Biochemist: This site mixes greasy side chains, exposed backbone and patches of opposite charge, and a binder has to suit them all. It belongs to a bacterial THIF-type NAD/FAD binding fold domain-containing protein, and our binder is a three-helix miniprotein.

The target sequence is: MQKKEEVIRQIEESKELHFAPSAKEYFGISLKKVRAIAQDKRIPVKEIEIAALEKGIIPLRYQRNIGTIGLKGQIKLLRSTVAVVGAGGLGGGAIELLARQGIGHIVIIDSDCFTEENLNRQLMSTEKSLGKYKAIIAAKRVKKINSAVTVTPGIKKITPENAHNLIKKAQVVVDGLDDLPSRFVVEKAARDLGIPFIYGAIAGFSGQLMTIFSKDAGLSSIFGPPGDLSVQGVELEMGNPSATPAMVMAWQVQEVIKIITGVGKPLRNRLLWFDGEEGTTGVIELEKTGNPGRKKEVKEVKDK

The starting binder is: MKEKFTEEDLNAIKEAIHLMVFNGYQYIKTAEDLERLRRLKRELNKALRENDVEKAMKVAEEIIELVDRILEER

In silico complex, binder last:
Amino acid sequence: MQKKEEVIRQIEESKELHFAPSAKEYFGISLKKVRAIAQDKRIPVKEIEIAALEKGIIPLRYQRNIGTIGLKGQIKLLRSTVAVVGAGGLGGGAIELLARQGIGHIVIIDSDCFTEENLNRQLMSTEKSLGKYKAIIAAKRVKKINSAVTVTPGIKKITPENAHNLIKKAQVVVDGLDDLPSRFVVEKAARDLGIPFIYGAIAGFSGQLMTIFSKDAGLSSIFGPPGDLSVQGVELEMGNPSATPAMVMAWQVQEVIKIITGVGKPLRNRLLWFDGEEGTTGVIELEKTGNPGRKKEVKEVKDK
Amino acid sequence: MKEKFTEEDLNAIKEAIHLMVFNGYQYIKTAEDLERLRRLKRELNKALRENDVEKAMKVAEEIIELVDRILEER
Repeated sequence: MQKKEEVIRQIEESKELHFAPSAKEYFGISLKKVRAIAQDKRIPVKEIEIAALEKGIIPLRYQRNIGTIGLKGQIKLLRSTVAVVGAGGLGGGAIELLARQGIGHIVIIDSDCFTEENLNRQLMSTEKSLGKYKAIIAAKRVKKINSAVTVTPGIKKITPENAHNLIKKAQVVVDGLDDLPSRFVVEKAARDLGIPFIYGAIAGFSGQLMTIFSKDAGLSSIFGPPGDLSVQGVELEMGNPSATPAMVMAWQVQEVIKIITGVGKPLRNRLLWFDGEEGTTGVIELEKTGNPGRKKEVKEVKDK
Repeated sequence: MKEKFTEEDLNAIKEAIHLMVFNGYQYIKTAEDLERLRRLKRELNKALRENDVEKAMKVAEEIIELVDRILEER
């Protein structure tokens, strides 16, 4: 196409010689020049960034990603769609990091407004955002962080009836929820669509996460059958210190990056956990346990 | 009972207790059960740090009983 050839020529004319931290040379392109080409040719910023990367020219904002995921990995992220269900402590932080990493399209699903008790830990919250929709505030934040990222906010409460439609375009679904019944709803929808679901949860200083593919046992391998989904526990009495959700959501974002780029190994049938009071962590292989009968392992130790 | 836990035994206990306690939190309906479970977890961790096998196993059994009741009532 003539227009694509003109865009490539402008990118080549705009590239600059830079040096990586290793002192190796690379060609980069500044955000200012990317945006100028996008405006001049009336092409989305994302498409200019992809075209540059395809020519081995690094948009400077992504330079620090390249050593980990490569040029091809960054292109895959820019071409991907991720749904984040919930924009609170887990989801709000995840949205921030996904935008910074360069996920091409972020779908945000949250029907709540910010309240005062969110201010201690929910990264998207400020005193000025009290009473405003979390999904809208998060979408505005994304646009300020990275103009290449398309963001679709949905002021919707997730239900069994709407979950499929709300997440169907995503390649990965991030769990930003705070209740087990809703997690089972989203997990089922993701499973039916063949989309990986990245479960995460916190309680006080402790947290856990796991990546669930459609063929995996998933949440039931941790919690057993869902039980009475109308009952909500009192885990909020544990408190939600500021750092605990940040620890879980940061790791959830790494799961997204690994899945989309193919770099590394997702936590499939492996539950990563931490106990912040003790400063301990580990990975539990769930295929071997299969149910909530964990006292079986304790009994085995006792009998030795 | 063992005089001292092996590293493998300690890890197995920590994993099992994390699963039971964390999952129990999801179904707890009262503040009293929540505080009891938190206290038992701390007591178990202290016993494990001190390598007090008898105390650790006693507290682990109390945790199992409490979580079993919580799950039955869910």

Structural biologist: The structures and the changes in binding all come from computation, not measurement. Every mutation is in the binder, and each design is built on the running best and compared with it.

Biochemist: What happens to binding with leucine 34 to glutamate and arginine 42 to asparagine?

Structural biologist: It is predicted to deteriorate sharply, so the starting binder stays. In helix 2, Leu34 lies against the target's Glu237 and Met238, and Arg42 pairs with its Glu277. The variant has no reliable placement. An acid beside Glu237 could be repelled, and asparagine could weaken the helix, but the effects can't be separated.

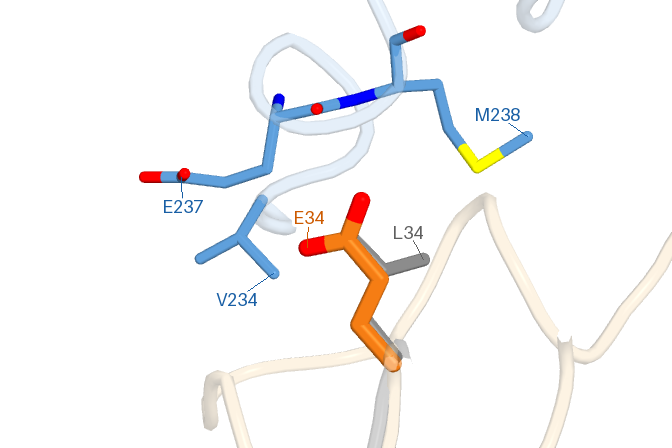
Leucine 34 to glutamate, overlaid on the earlier pose near Val234, Glu237 and Met238, with the old side chain gray, the new one orange and target residues blue. Throughout, dashed lines are the polar contacts of just the one model drawn; the description keeps to bonds found in a majority of the models.

Biochemist: Is isoleucine 28 to alanine an upgrade?

Structural biologist: Yes, a predicted upgrade, and it becomes the running best. This loop residue gives up its side-chain packing on the target's Val234 but keeps their backbone-to-backbone hydrogen bond. Less bulk may let the binder settle, since its Glu15 now reaches the target's Trp273, and its Tyr27 the target's Phe223.

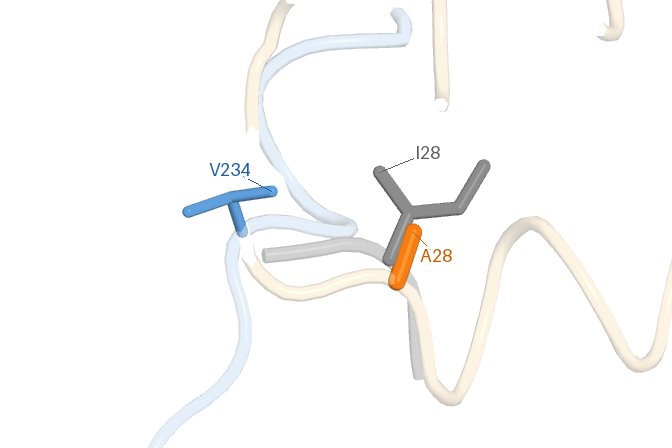
Isoleucine 28 to alanine, beside the target's Val234.

Biochemist: After glutamate 3 to lysine and alanine 12 to lysine, how well does it bind?

Structural biologist: Probably about as well as before, so neither is kept. Lys3, in the opening loop, gains a hydrogen bond to the backbone of the target's Val301. Lys12, in helix 1, only grazes the target's Glu297 and Val301, as alanine does. Meanwhile the binder's Glu15 slips off the target's Trp273.

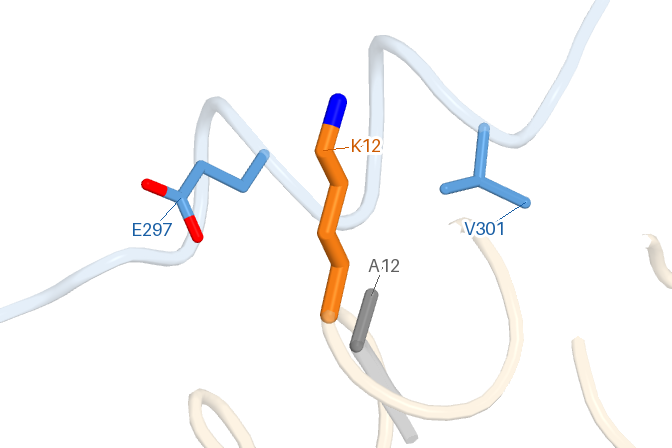
Alanine 12 to lysine, near the target's Glu297 and Val301.

Biochemist: Does the variant with lysine 14 to arginine and glutamate 61 to aspartate retain less affinity?

Structural biologist: No, it is predicted to hold more, and both carry forward. Lys14 in helix 1 hardly reaches the target's Trp273 and Thr280, whereas arginine packs against them. In helix 3, Asp61 preserves the salt bridge to the target's Lys302. Arginine's flat guanidinium suits an aromatic neighbor, though neither mutation is tested alone.

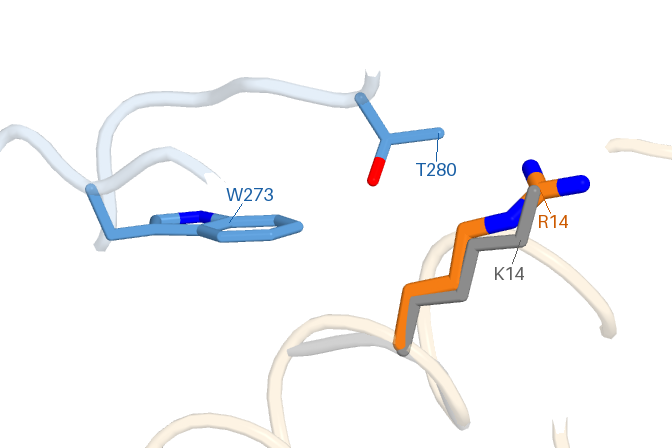
Lysine 14 to arginine, with the target's Trp273 and Thr280.

Biochemist: What does leucine 71 to asparagine do to binding?

Structural biologist: Binding probably stays level, and the mutation is dropped. Leu71, late in helix 3, just brushes the target's Arg294, and asparagine makes no lasting contact. The binder's Leu19 also leaves the target's Ile284, at no evident cost.

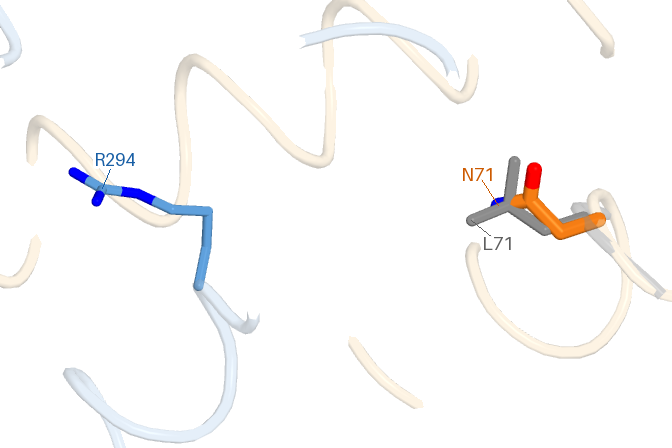
Leucine 71 to asparagine, near the target's Arg294.

Biochemist: Is methionine 20 to leucine an upgrade over the running best?

Structural biologist: No, it's a predicted sideways move, so methionine stays. Met20 in helix 1 rests on the target's Arg294, while leucine only skims its Lys295. That packing seems to contribute little.

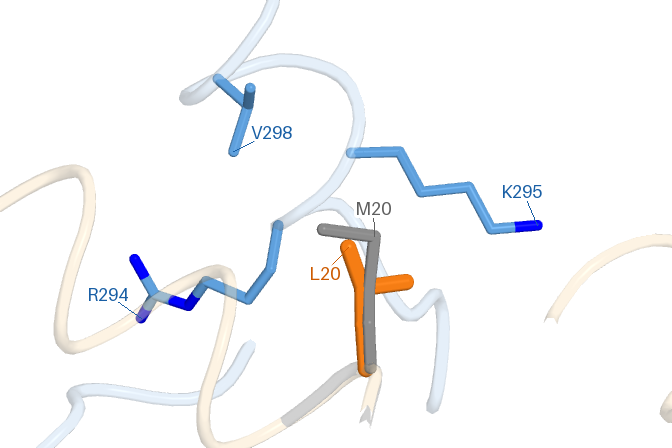
Methionine 20 to leucine, near the target's Arg294, Lys295 and Val298.

Biochemist: How well does it bind after leucine 34 to tyrosine?

Structural biologist: Probably better than before, making this the running best. Leu34 now touches the target's Val234 and Met238, and tyrosine covers these plus Glu235. A broad ring with a polar tip plausibly suits this partly greasy, partly acidic patch, even though the binder's Tyr25 and Arg38 lose touch with that methionine.

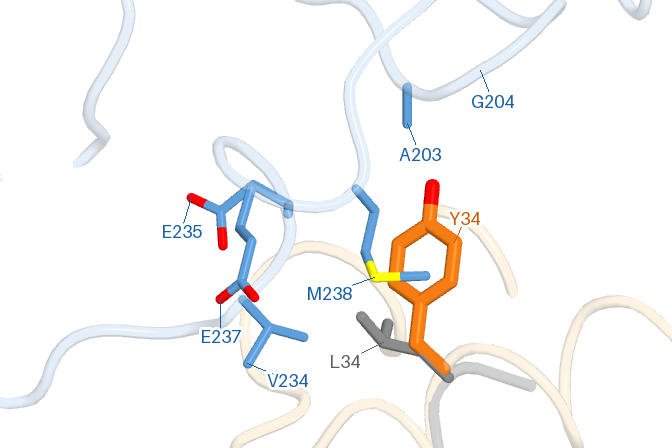
Leucine 34 to tyrosine, with the target's Val234, Glu235 and Met238.

Biochemist: Is less affinity retained with glutamate 15 to lysine, alanine 16 to leucine and tyrosine 25 to phenylalanine?

Structural biologist: Yes, less is predicted, and none is kept. All lie in helix 1. Lys15 removes a like-charge pairing with the target's Glu297 and stays on its Ile284, but loses its Trp273. Leu16 adds the target's Val298 to an existing contact with Arg294, and Phe25 still meets its Ala203. Elsewhere, the binder's Lys41 trades a hydrogen bond to the target's Ser206 for a salt bridge to its Glu277. These mixed changes reveal no single culprit.

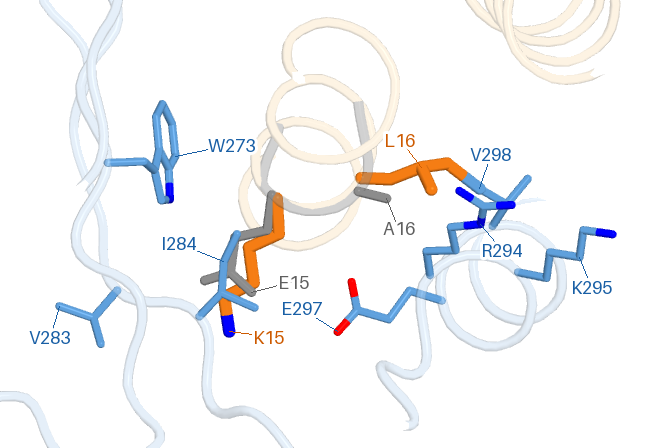
Glutamate 15 to lysine and alanine 16 to leucine, near the target's Trp273, Ile284, Arg294, Glu297 and Val298.

Biochemist: What happens with glutamate 15 to arginine, arginine 42 to glycine and asparagine 45 to leucine?

Structural biologist: Binding probably deteriorates badly, and all are discarded. The original residues contact the target's Trp273 and Ile284, its Glu277, and its Glu278, respectively. The variant has no trustworthy pose to inspect. Glycine may loosen helix 2, and leucine is a poor partner for an acid, but these are inferences.

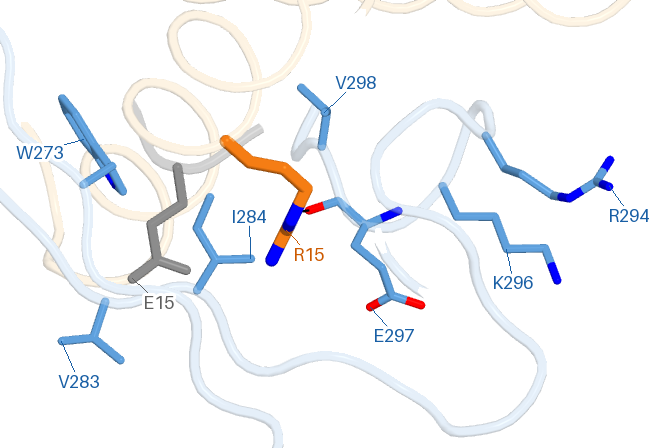
Glutamate 15 to arginine, near the target's Trp273, Ile284 and Glu297.

Biochemist: Is combining methionine 20 to leucine, tyrosine 27 to phenylalanine and leucine 44 to isoleucine an upgrade?

Structural biologist: Yes, a predicted upgrade, and all carry forward. Leu20 shifts from the target's Gly293 to its Lys295. Phe27, ending helix 1, stays on the target's Leu180, a greasy partner with no use for a hydroxyl. Position 44 in helix 2 has no steady contact either way. The binder's Gln26, Ala31 and Ile64 gain packing on the target's Leu180, Met238 and Val298, respectively. Leu20 alone is neutral in the earlier design, but the credit here remains shared.

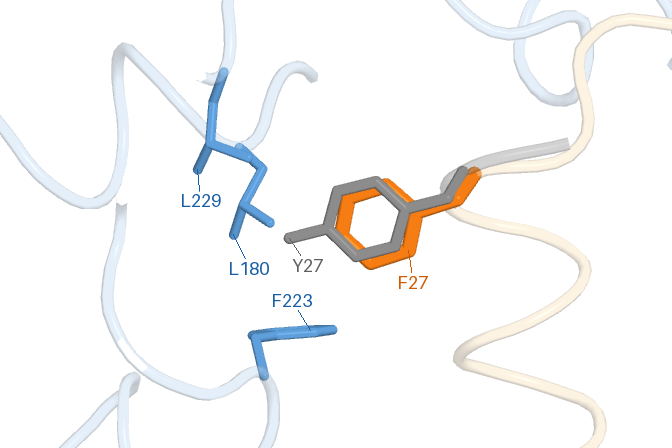
Tyrosine 27 to phenylalanine, with the target's Leu180, Phe223 and Leu229.

Biochemist: After methionine 1 to tyrosine, how well does it bind?

Structural biologist: Probably about as well as before, so methionine stays. It scarcely meets the target's Lys304, and tyrosine finds no stable partner, as might be expected at a loose chain end.

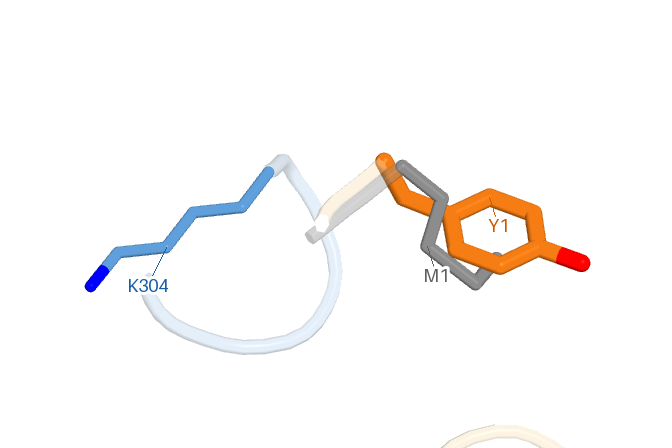
Methionine 1 to tyrosine, near the target's Lys304.

Biochemist: Does the glutamate 35 to threonine variant retain less affinity?

Structural biologist: Yes, it is predicted to retain less, and is set aside. Glu35 in helix 2 lies against the target's Met238, which threonine doesn't reach. The binder's Ala31 loses that methionine too, and its Tyr34 shifts from the target's Glu235 to Glu237. A short, branched side chain may both cover less and suit the helix poorly.

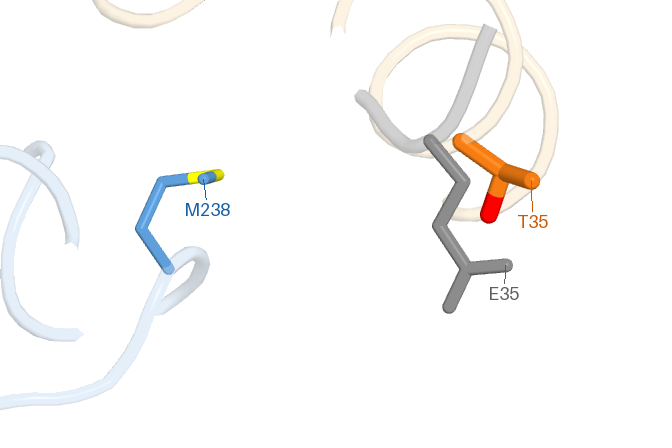
Glutamate 35 to threonine, beside the target's Met238.

Biochemist: What happens to binding with phenylalanine 22 to tyrosine, asparagine 23 to glutamine and arginine 49 to glutamine?

Structural biologist: It probably deteriorates greatly, so none is kept. Phe22 in helix 1 nestles against the target's Ala201 to Ala203 and Ser206 to Gln208. Tyrosine hydrogen-bonds to the Ile202 backbone but loses Ser206 and Gly207. Gln23 abandons the target's Phe223 and a hydrogen bond to its Ile222 backbone, bonding to its Arg294 instead. Gln49, in helix 2, forfeits the salt bridge to the target's Glu278. Any of these could contribute.

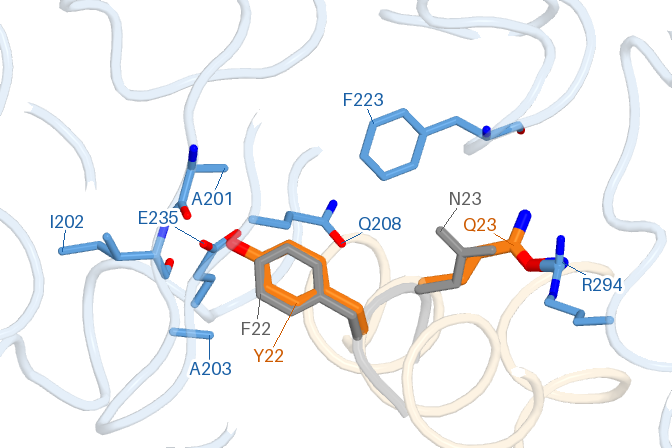
Phenylalanine 22 to tyrosine and asparagine 23 to glutamine, near the target's Ile202, Gln208, Phe223 and Arg294.

Biochemist: Is the design with lysine 2 to glutamate, leucine 19 to methionine and phenylalanine 22 to histidine an upgrade?

Structural biologist: No, it's a large predicted downgrade, and is discarded. Glu2 loses contact with the target's like-charged Lys304. Met19, in helix 1, spreads from the target's Ile284 onto Ile222, Leu271 and Arg294. His22 hydrogen-bonds to the target's Gln208 and meets its Phe223, but leaves Ile202, Ala203, Ser206 and Gly207. Both polar replacements for Phe22 lose packing, suggesting this spot prefers a plain hydrophobic ring, though neither is isolated.

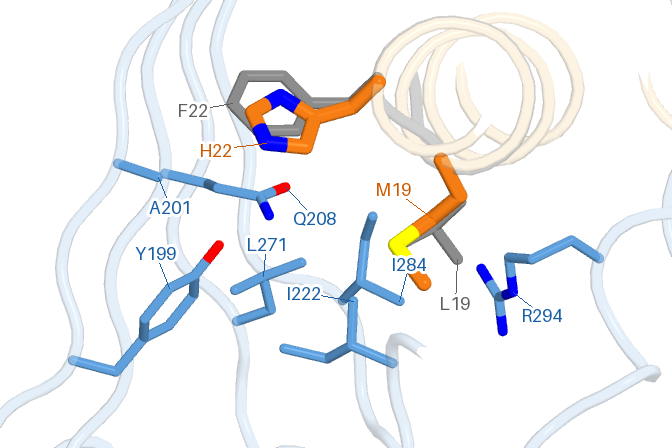
Phenylalanine 22 to histidine and leucine 19 to methionine, near the target's Ala201, Gln208, Ile222 and Ile284.

Biochemist: How well does it bind after glutamate 15 to tryptophan?

Structural biologist: Probably less well than before, so glutamate stays. Glu15 touches the target's Ile284, and tryptophan adds its Trp273 and Glu297, yet the binder's Ala31 comes off the target's Met238. The local contacts don't explain the decline. Lysine and arginine here also appear in poorer designs, though alongside other mutations.

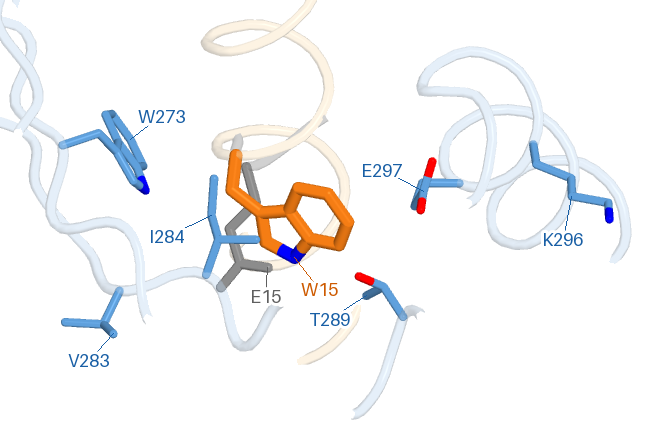
Glutamate 15 to tryptophan, with the target's Trp273, Ile284 and Glu297.

Biochemist: Does arginine 42 to glutamine leave less affinity?

Structural biologist: No, it is predicted to retain about the same, and arginine stays. Glutamine replaces the salt bridge to the target's Glu277 with a hydrogen bond, while the binder's Arg38 takes over the charge pairing. So the earlier collapses with asparagine and glycine probably involve more than lost charge, perhaps their poor fit in a helix or the accompanying mutations.

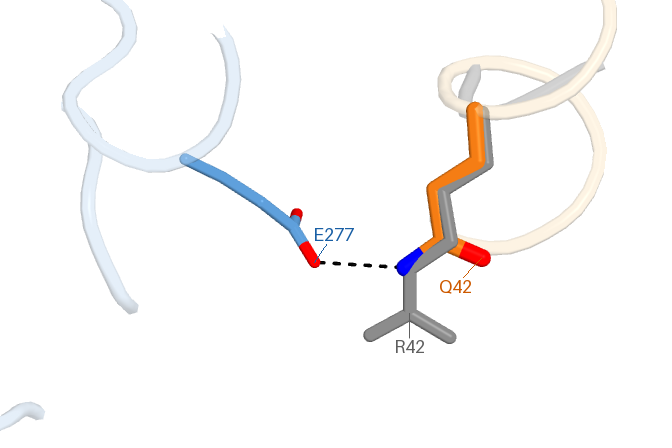
Arginine 42 to glutamine, beside the target's Glu277.

Biochemist: What happens with alanine 16 to phenylalanine, tyrosine 25 to asparagine and leucine 71 to methionine?

Structural biologist: Binding probably deteriorates, and none is kept. Position 16 swaps a glancing touch on the target's Val298 for one on its Lys296, and position 71 stays clear of the target. Asn25 loses the ring's packing on the target's Ala203, and the binder's Gln26 leaves the target's Leu180 and Phe223. That thinner coverage may be responsible.

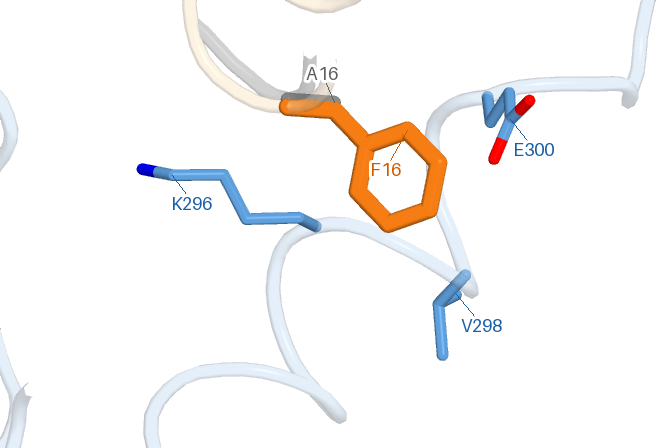
Alanine 16 to phenylalanine, near the target's Lys296, Val298 and Glu300.

Biochemist: Which design is best overall?

Structural biologist: The one carrying Arg14, Leu20, Phe27, Ala28, Tyr34, Ile44 and Asp61. It is predicted to bind far better than the start, with a confidently modelled interface.

Its sequence is: MKEKFTEEDLNAIREAIHLLVFNGYQFAKTAEDYERLRRLKREINKALRENDVEKAMKVADEIIELVDRILEER

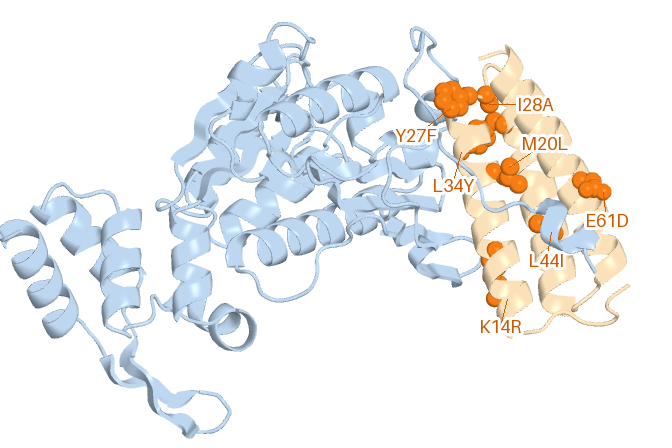
The whole final complex, with the target pale blue, the binder pale orange and side chains that differ from the start as orange spheres.

Biochemist: What does this target want from a binder?

Structural biologist: Along helix 1, the predictions favor Phe22 against the target's Ala201 to Ala203 and Ser206 to Gln208, with Asn23 and His18 hydrogen-bonding to its Ile222 backbone and Gln208. Rings at binder positions 25 and 27 cover the target's Ala203 and Leu180, and Arg14 lies on its Trp273.

The clearest evidence favors a small residue at binder position 28, keeping the backbone bond to the target's Val234, and tyrosine at 34 with a long side chain at 35 over its Met238. The binder's Lys41, Arg42 and Arg49 answer the target's acidic Asp275, Glu277 and Glu278, although glutamine serves at 42.

The predictions argue against tryptophan at 15 and threonine at 35 and, less certainly, polar rings at 22, an acid at 34 and poor helix formers at 42. Changes at the binder's ends seem to matter little, and extra contacts alone don't ensure better predicted binding.